Engineering a nanobody against a primase/polymerase domain protein

A lone arginine stood out among the helical leucines of the binding site on the target, a DNA primase/polymerase bifunctional N-terminal domain-containing protein. All structures and outcomes here were computed rather than measured, and experiments might disagree.

Target sequence: MNTESHRRAAPNSFSPSWVPATGIGIRKAGVLFDALRVDGDTGRDLADLLVTLTGGDPGPILTQSNGRRPVYFLIPVGSAAYRIWPPGFTRLASGPRRSTYIPIPALDGSWPLAWRSRPTSEDRFVHALLLHRAAGLYQASCEISSETTAHASAAGSISGKCPTPSSNVNPTSSPA

Starting nanobody sequence: EVQLVESGGGLVQAGGSLRLSCVASGINISRPFMAWYRQPPGNERDWVATIVYGLQIYADSVKGRFTVSRDNAKNTLYLQMNSLEPEDTATYYCWDIMSKIWGQGTLVTVSS

Modelled complex:
């Protein structure tokens, strides 16, 4: 087994300053990026969808293989604010009274963290509006694919494959 | 059953423009996630542009030259291609991402 020879072919000169050389670094949200966290298979399916939607380069996405198996989508600072995210989608951002931290592994990964999509530049992140539109898919399928749509409540267990809400224009000035 | 039919391909001189259409057949089905791909002769299929509920994103190679849009009343996805280059020569496909249905393709040839 020639696992050592593969480690010598690691990419060079494309590591952002915020990616640690080894191990796992902790980065404060709100400085270089924020994140959206989505656990388990839902997060992985969403990551796969973003790869498809962007033709292979959705921006930096990482996974954690243990615990709740979260997937972290790294997004521009402030870009998740003022949007309604489906249940189970957690914004990782810092506020005046709260600091939030995001674990970042080295480019080759550091168990339990791995890159689903490696960063390709210092300051290019997942397109937050695209992420939000794709995330809507995991909410609206419960209404549309349900048999009789008498209620907005889910007819059964919602597994996160719901289609997006209707194409109604989002209010631009009315945070709820 | 859903079918996607592309049209509007043809021969065009470099620097010219062309508009592709992709007509979706099927009753009252919203298609919020659609994309254009292209396959140059002898090469793999490359992503061109995606539209998600009116949000448009583009491959770097076409950004600023191509525009994806949709007319929901006509169930039609468009790709406006301006400032065409010989490297844009390919068969262009539309794709309904959620149903995983591809169109048959329409050939665009850009001559120098």
């Amino acid at each position: 087994m020639n696992t050592e020879s593969h480690r010598r072919a690691a990419p060079n000169s494309f590591s952002p300053s915020w990616v640690p050389a080894t191990g796992i670094g902790i980065r404060k949200a709100g400085v270089l990026f924020d994140a959206l966290r989505v656990d388990g298979d839902t997060g992985r399916d969403l990551a796969d969808l973003l790869v498809t939607l962007t033709g292979g380069d959705p921006g930096p996405i990482l996974t954690q293989s243990n615990g709740r198996r979260p997937v972290y989508f790294l997004i521009p600072v402030g870009s998740a604010a003022y949007r309604i995210w489906p249940p189970g989608f957690t914004r990782l951002a810092s506020g005046p009274r709260r600091s939030t931290y995001i674990p970042i592994p080295a480019l080759d990964g550091s168990w339990p963290l791995a890159w689903r999509s490696r960063p390709t530049s210092e300051d290019r992140f997942v397109h937050a509006l695209l992420l939000h539109r794709a995330a809507g898919l995991y909410q609206a399928s419960c209404e549309i694919s349900s048999e009789t749509t008498a209620h907005a409540s889910a007819a059964g267990s919602i597994s996160g494959k719901c289609p997006t809400p209707s194409s109604n224009v989002n209010p631009t000035s009315s945070p709820a | 059953e859903v079918q996607l039919v592309e049209s509007g391909g043809g021969l065009v001189q470099a620097g010219g423009s062309l508009r592709l259409s992709c007509v979706a057949s099927g009753i009252n089905i919203s298609r919020p996630f659609m994309a254009w791909y292209r396959q140059p002769p002898g090469n793999e299929r490359d992503w061109v542009a995606t539209i998600v509920y009116g949000l448009q994103i583009y491959a770097d190679s076409v950004k600023g030259r191509f525009t994806v849009s949709r007319d929901n009343a006509k169930n039609t996805l468009y790709l406006q291609m301006n400032s065409l280059e010989p490297e844009d020569t390919a068969t262009y496909y539309c794709w309904d991402i959620m149903s995983k249905i591809w169109g048959q393709g329409t050939l665009v040839t850009v001559s120098s």

Residues were numbered sequentially along each chain, without an antibody scheme. The arginine, target R133, initially touched V52, Y53 and L55 in the binder's CDR2. Target L53 met binder F33 in CDR1, T50 and V52 in CDR2, and I97 in CDR3. Each mutant was made from the running best, and its replacements were carried forward only if it improved on that design.

1. F33Y/V52E/Y53M/I97L was predicted to underperform the running best, here the starting design, by a wide margin. Binder F33 had rested against target L49, L53 and L137, and binder V52 against target L53, L130 and R133. A hydroxyl and a carboxylate may have been costly to bury among these leucines, but the mutant gave no reliable complex in which to check.

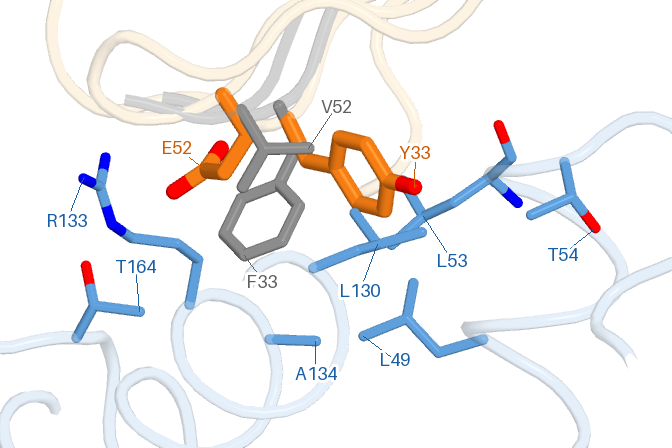
F33Y and V52E laid onto the earlier pose near target L49, L53, L130 and R133, with old side chains gray, new ones orange and target residues blue. Only one of the repeated predictions is pictured each time, with dashes for its possible hydrogen bonds; the discussion ignores those that don't recur across predictions.

2. F33I/T50R/V52F/L55F made the binder far inferior to the running best in predicted binding. Binder T50 had touched target L53 and hydrogen-bonded to its backbone, while binder V52 and L55 had shared target L130 and R133. An arginine and two aromatic rings perhaps overcrowded CDR2, although no dependable arrangement emerged.

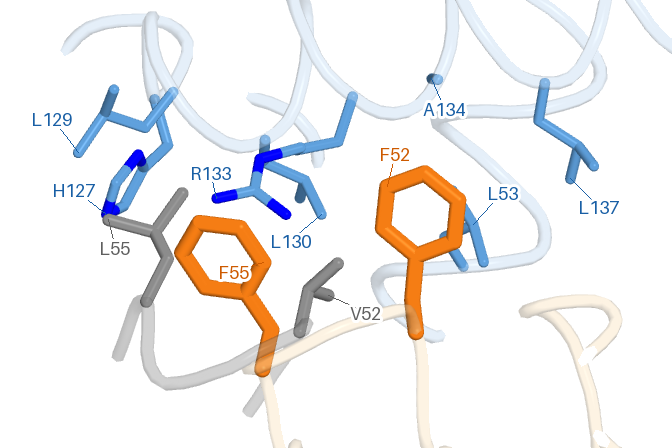
V52F and L55F beside target L53, H127, L129, L130 and R133.

3. In the W95K mutant, modelled recognition of the target improved over the running best, and the replacement was kept. W95 in the binder's CDR3 had leaned on target T52, whereas the lysine found no lasting partner. The contacts did not explain the gain, but they suggested that this tryptophan was dispensable.

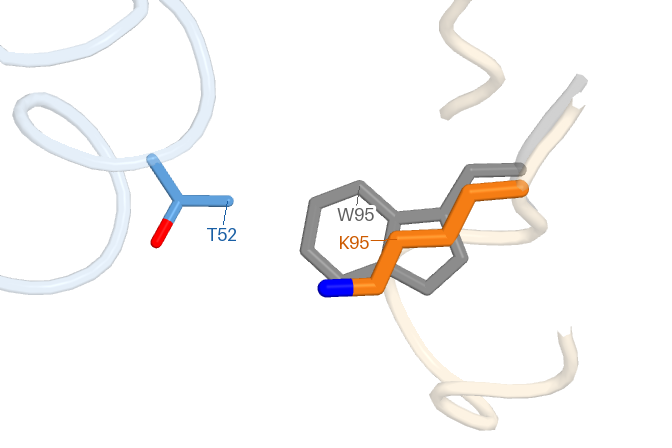
W95K beside target T52.

4. In this binder, F33Y/Y53K/I97S sharply reduced predicted binding, and the mutant could not be placed with confidence. Binder F33 had contacted target L53, A134 and L137, and binder I97 had covered target T52 and L53. Both positions became more polar, while a lysine replaced the tyrosine beside target R133. Poorer hydrophobic packing and charge repulsion were both plausible causes.

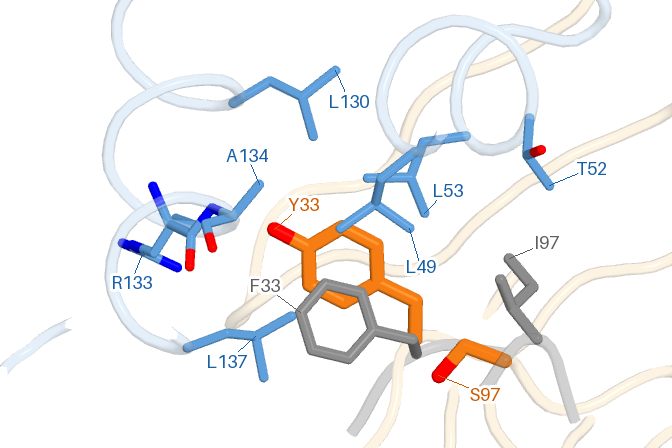
F33Y and I97S laid onto the earlier pose near target T52, L53, A134 and L137.

5. When T50Y/V52D/L55M/I97L was made, computed binding went down steeply, leaving the new contacts uncertain. A bulky tyrosine replaced the threonine that had bonded to the backbone of target L53, and an aspartate replaced the valine lying against target L53, L130 and R133. Even with the arginine nearby, binder position 52 was probably too hydrophobic a setting for an acid.

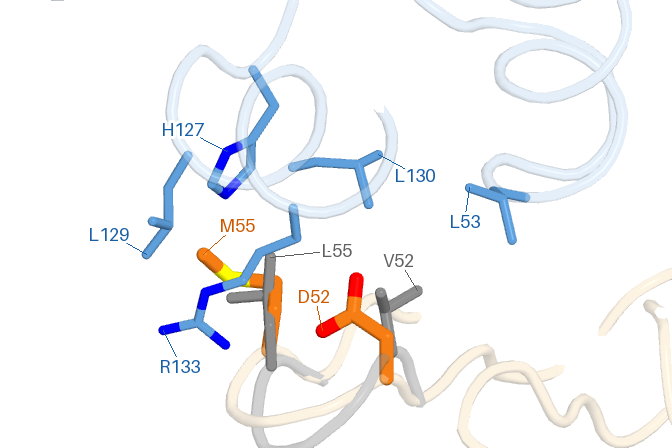
L55M and V52D laid onto the earlier pose near target L53, H127, L129, L130 and R133.

6. Y53H/G54W/I97V fell far short of the running best in the predictions. Binder Y53 had lain against target R133, which binder G54 only grazed. Tryptophan at 54 may have crowded or strained the loop, and valine at 97 shortened a side chain that had reached target T52 and L53. With no trustworthy complex, these possibilities could not be separated.

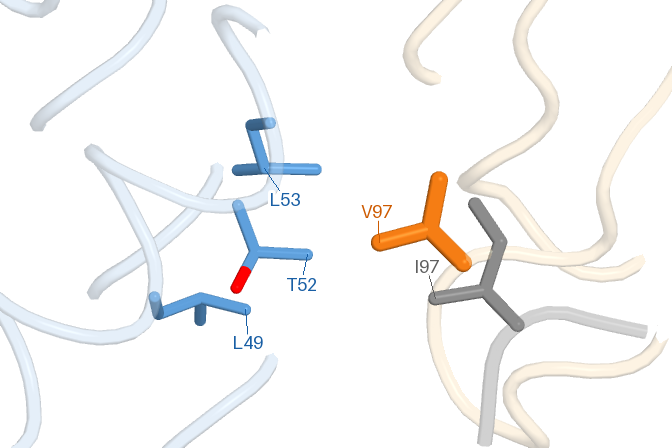
I97V beside target L49, T52 and L53.

7. In terms of predicted binding, P32A/Y53E/L55I made the binder superior to the running best, and all three replacements were carried forward. Binder E53 kept the tyrosine's packing against target R133 and added a salt bridge to it. Binder I55 retained target L129 and L130 but exchanged H127 for R133, while position 32 stayed out of steady contact. The binder shifted, and its V52 left target L53. Charge pairing was an attractive explanation, though no mutant isolated it.

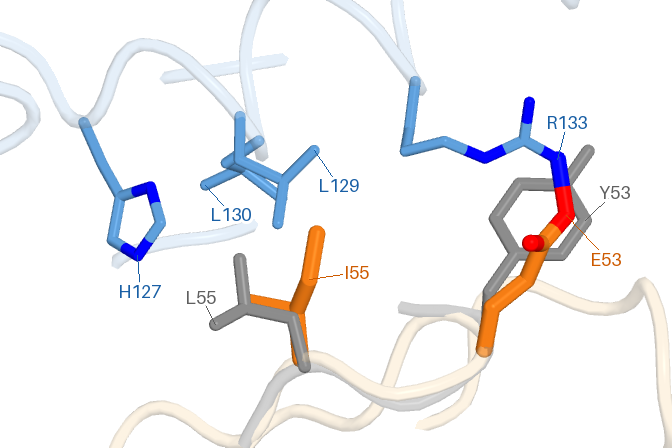
L55I and Y53E near target H127, L129, L130 and R133, with the old binder laid onto the new pose.

8. In the I97V mutant, predicted recognition was poorer than in the running best. The isoleucine had spanned target T52 and L53, but the valine, in a shifted complex, reached only L53. Both residues are hydrophobic and beta-branched, so the extra carbon of isoleucine apparently supplied useful reach.

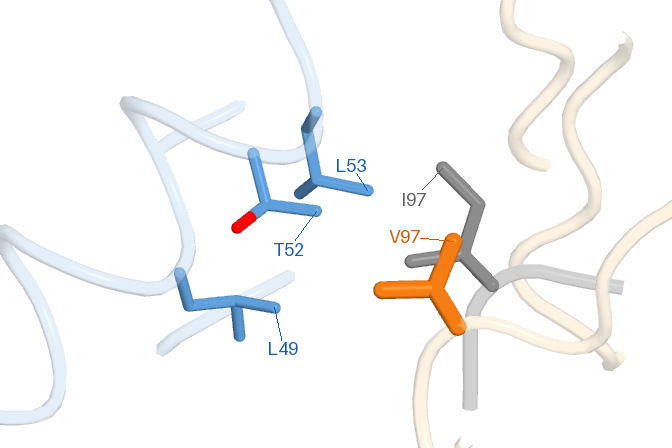
I97V with target L49, T52 and L53.

9. F33L reduced modelled binding. The leucine still met target L53 and L137 but traded A134 for L49. As the binder moved, its V52 regained target L53 and its M98 lost target L137. Hydrophobicity alone seemed insufficient at position 33, where the broad, flat ring probably seated the binder better.

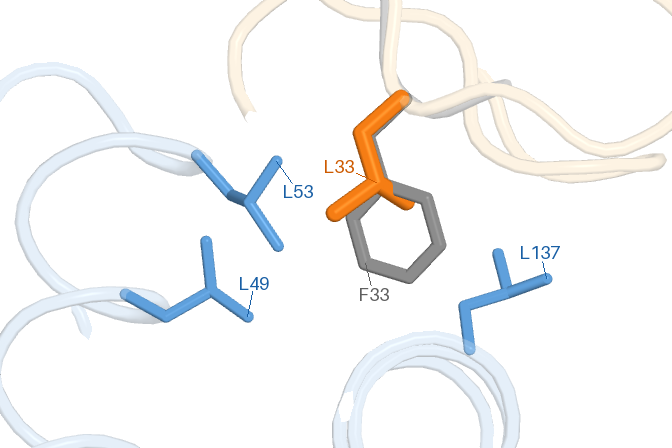
F33L near target L49, L53 and L137, with the old binder laid onto the new pose.

10. With F33H/I55S/I57L, expected binding went down greatly, and no credible binding geometry was found. Binder F33 had lain on target L53, A134 and L137, binder I55 on target L129, L130 and R133, and binder I57 on target L130. Histidine and serine presumably made poor partners for this largely nonpolar surface, whereas the replacement at 57 preserved hydrophobic character.

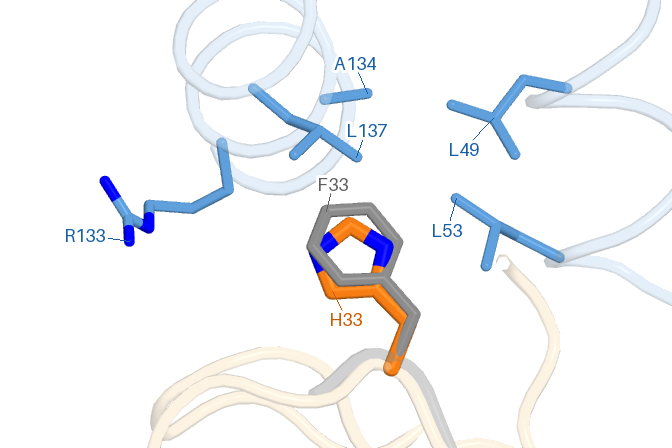
F33H laid onto the earlier pose near target L53, A134 and L137.

11. G26K/E53R/I55V/I97E was computed to underperform the running best severely, and its placement was unresolved. E53R put a positive charge where the binder had formed a salt bridge with target R133, and I97E put a carboxylate where it had covered target T52 and L53. Either could have been damaging, as could the shorter side chain at 55. Binder G26 had made no stable contact.

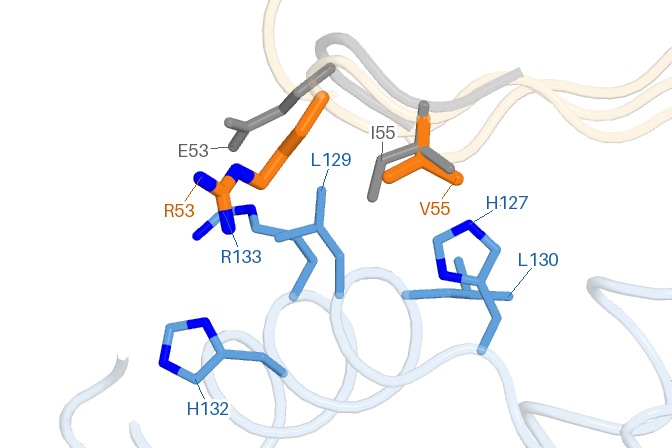
I55V and E53R laid onto the earlier pose near target L129, L130 and R133.

12. Q56I left the binder about on par with the running best in predicted binding and was not kept. Although the complex shifted, neither glutamine nor isoleucine engaged the target steadily. Lying between the contacting binder residues I55 and I57 evidently did not make this side chain part of the interface.

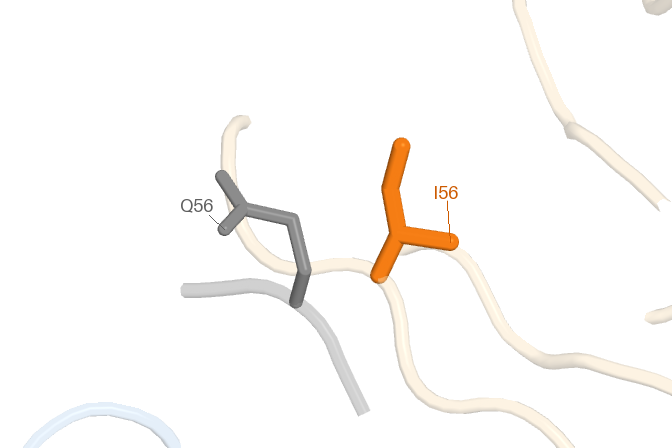
Q56I, with no target residue close enough to be drawn.

13. In the V52A/Q56T/K95W mutant, computed recognition was poorer than in the running best. Binder A52 only brushed target L130, against which the valine had packed. Binder T56 remained unengaged, the restored W95 met target T52, and a shift moved binder F33 from target A134 to R133. Thinner packing at 52 may have contributed, as may the reversal of the earlier favorable W95K.

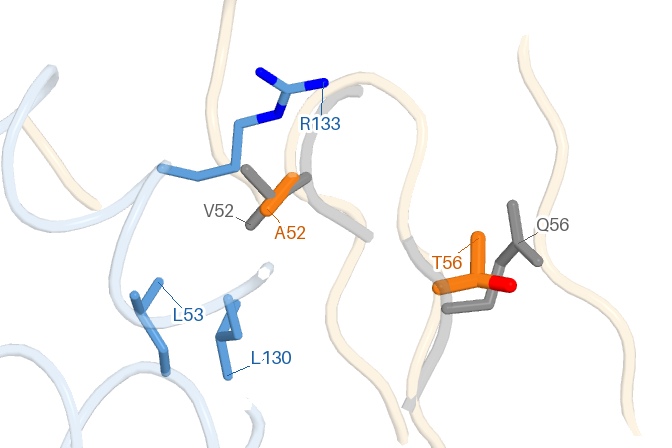
V52A and Q56T with target L53, L130 and R133.

14. In this binder, G26A/F33L/S99V lowered predicted binding. The complex shifted, and leucine at 33 again met target L49 in place of A134. Binder position 26 still had no steady partner, and binder V99 gained only a glancing contact with target A155. Having lost on its own, F33L was the likeliest cause.

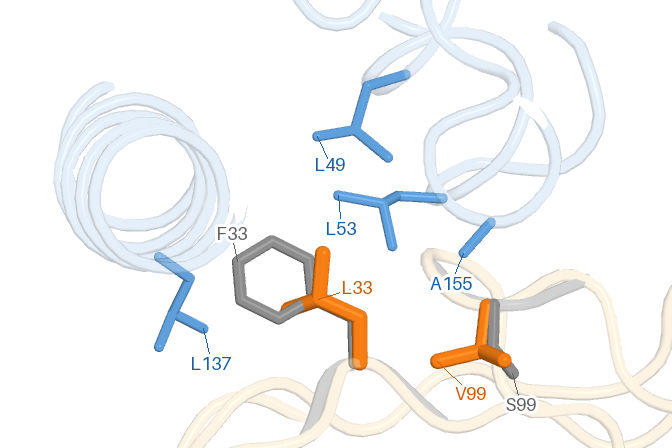
F33L and S99V near target L49, L53, L137 and A155, with the old binder laid onto the new pose.

15. When M98Y was made, modelled binding went down. The methionine in CDR3 had rested on target L137, but the tyrosine merely skimmed target L49. The binder also moved, and its E53 lost its packing against target R133. A rigid ring apparently fitted less well here than an aliphatic chain, with consequences extending to another loop.

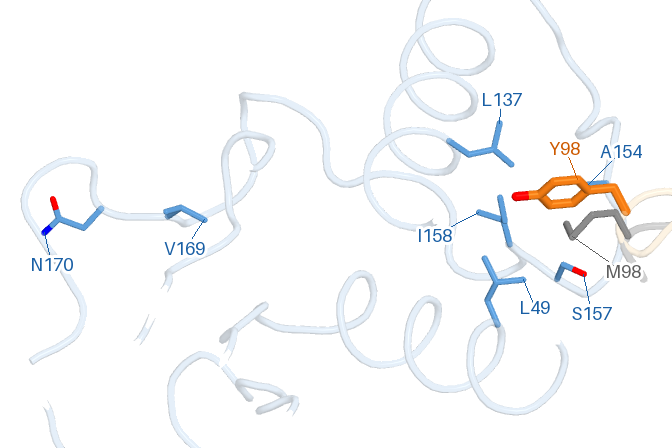
M98Y with target residues including L49 and L137.

16. G54D/I57L/K95W/M98L was predicted to outperform the running best and took its place. In a shifted complex, binder D54 formed a salt bridge with target R133, where glycine had offered no steady contact. Binder L57 kept target L130 and added target T54, binder W95 returned to target T52, and binder L98 preserved the contact with target L137. Because lysine had earlier beaten tryptophan at 95, the gain probably came from among the other replacements, none of which was tested alone.

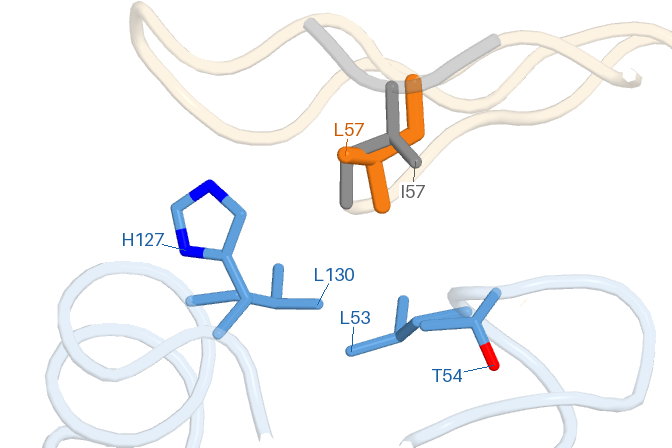
I57L beside target L53, T54, H127 and L130.

17. T50S/I97V/L98E/I101L made the binder far inferior to the running best in expected binding. Binder S50 preserved the hydrogen bond to target L53, and position 101 stayed clear of the interface. However, binder E98 lost target L137, binder V97 exchanged target T52 for L49, and binder L57 left target T54. New contacts from binder F33 to target R133, framework W47 to target L53, and framework Y37 to the backbone of target T52 did not compensate. The charge at 98 probably compounded the cost already seen for I97V.

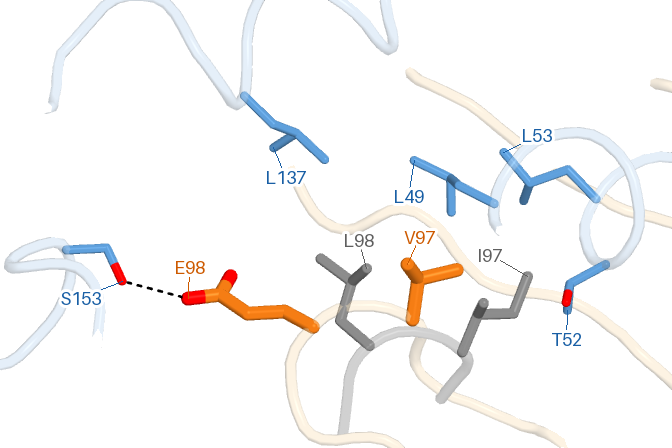
I97V and L98E with target L49, T52, L53 and L137.

The overall best was mutant 16, which differed from the start by P32A/Y53E/G54D/L55I/I57L/M98L. It was predicted to bind far better than the starting design, through a confidently modelled interface.

Final sequence: EVQLVESGGGLVQAGGSLRLSCVASGINISRAFMAWYRQPPGNERDWVATIVEDIQLYADSVKGRFTVSRDNAKNTLYLQMNSLEPEDTATYYCWDILSKIWGQGTLVTVSS

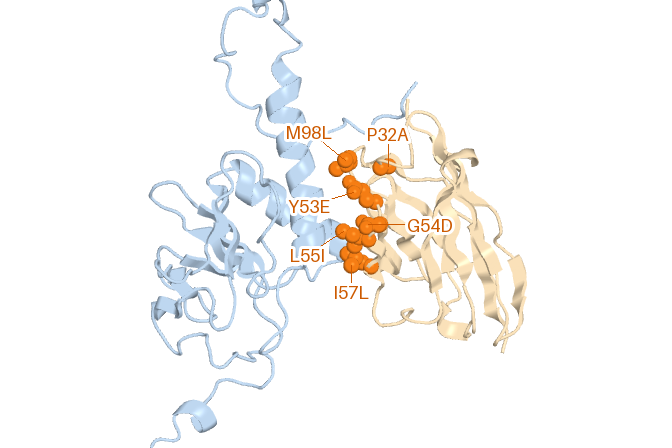
The whole final complex, with the target pale blue, the binder pale orange and the side chains that differ from the start shown as orange spheres.

The predictions favored closely fitted hydrophobic side chains over the target's leucines, with acids beside its arginine. The clearest preferences, each supported by a single replacement, were for binder F33 against target L53, A134 and L137, binder I97 across target T52 and L53, and a nonaromatic hydrophobic residue at 98 against target L137. Aliphatic residues at binder positions 52, 55 and 57 surrounded target L130, binder T50 bonded to the backbone of target L53, and framework W47 covered target T54 and G55. Binder E53 and D54 paired with target R133, although each arrived with other replacements. Position 95 did not need its tryptophan.

The predictions disfavored leucine at binder position 33, valine at 97 and tyrosine at 98. Less directly, the combined mutants argued against a positive charge at 53, an acid at 52, 97 or 98, bulky residues at 50 or 52, and more polar side chains at 33 or 55.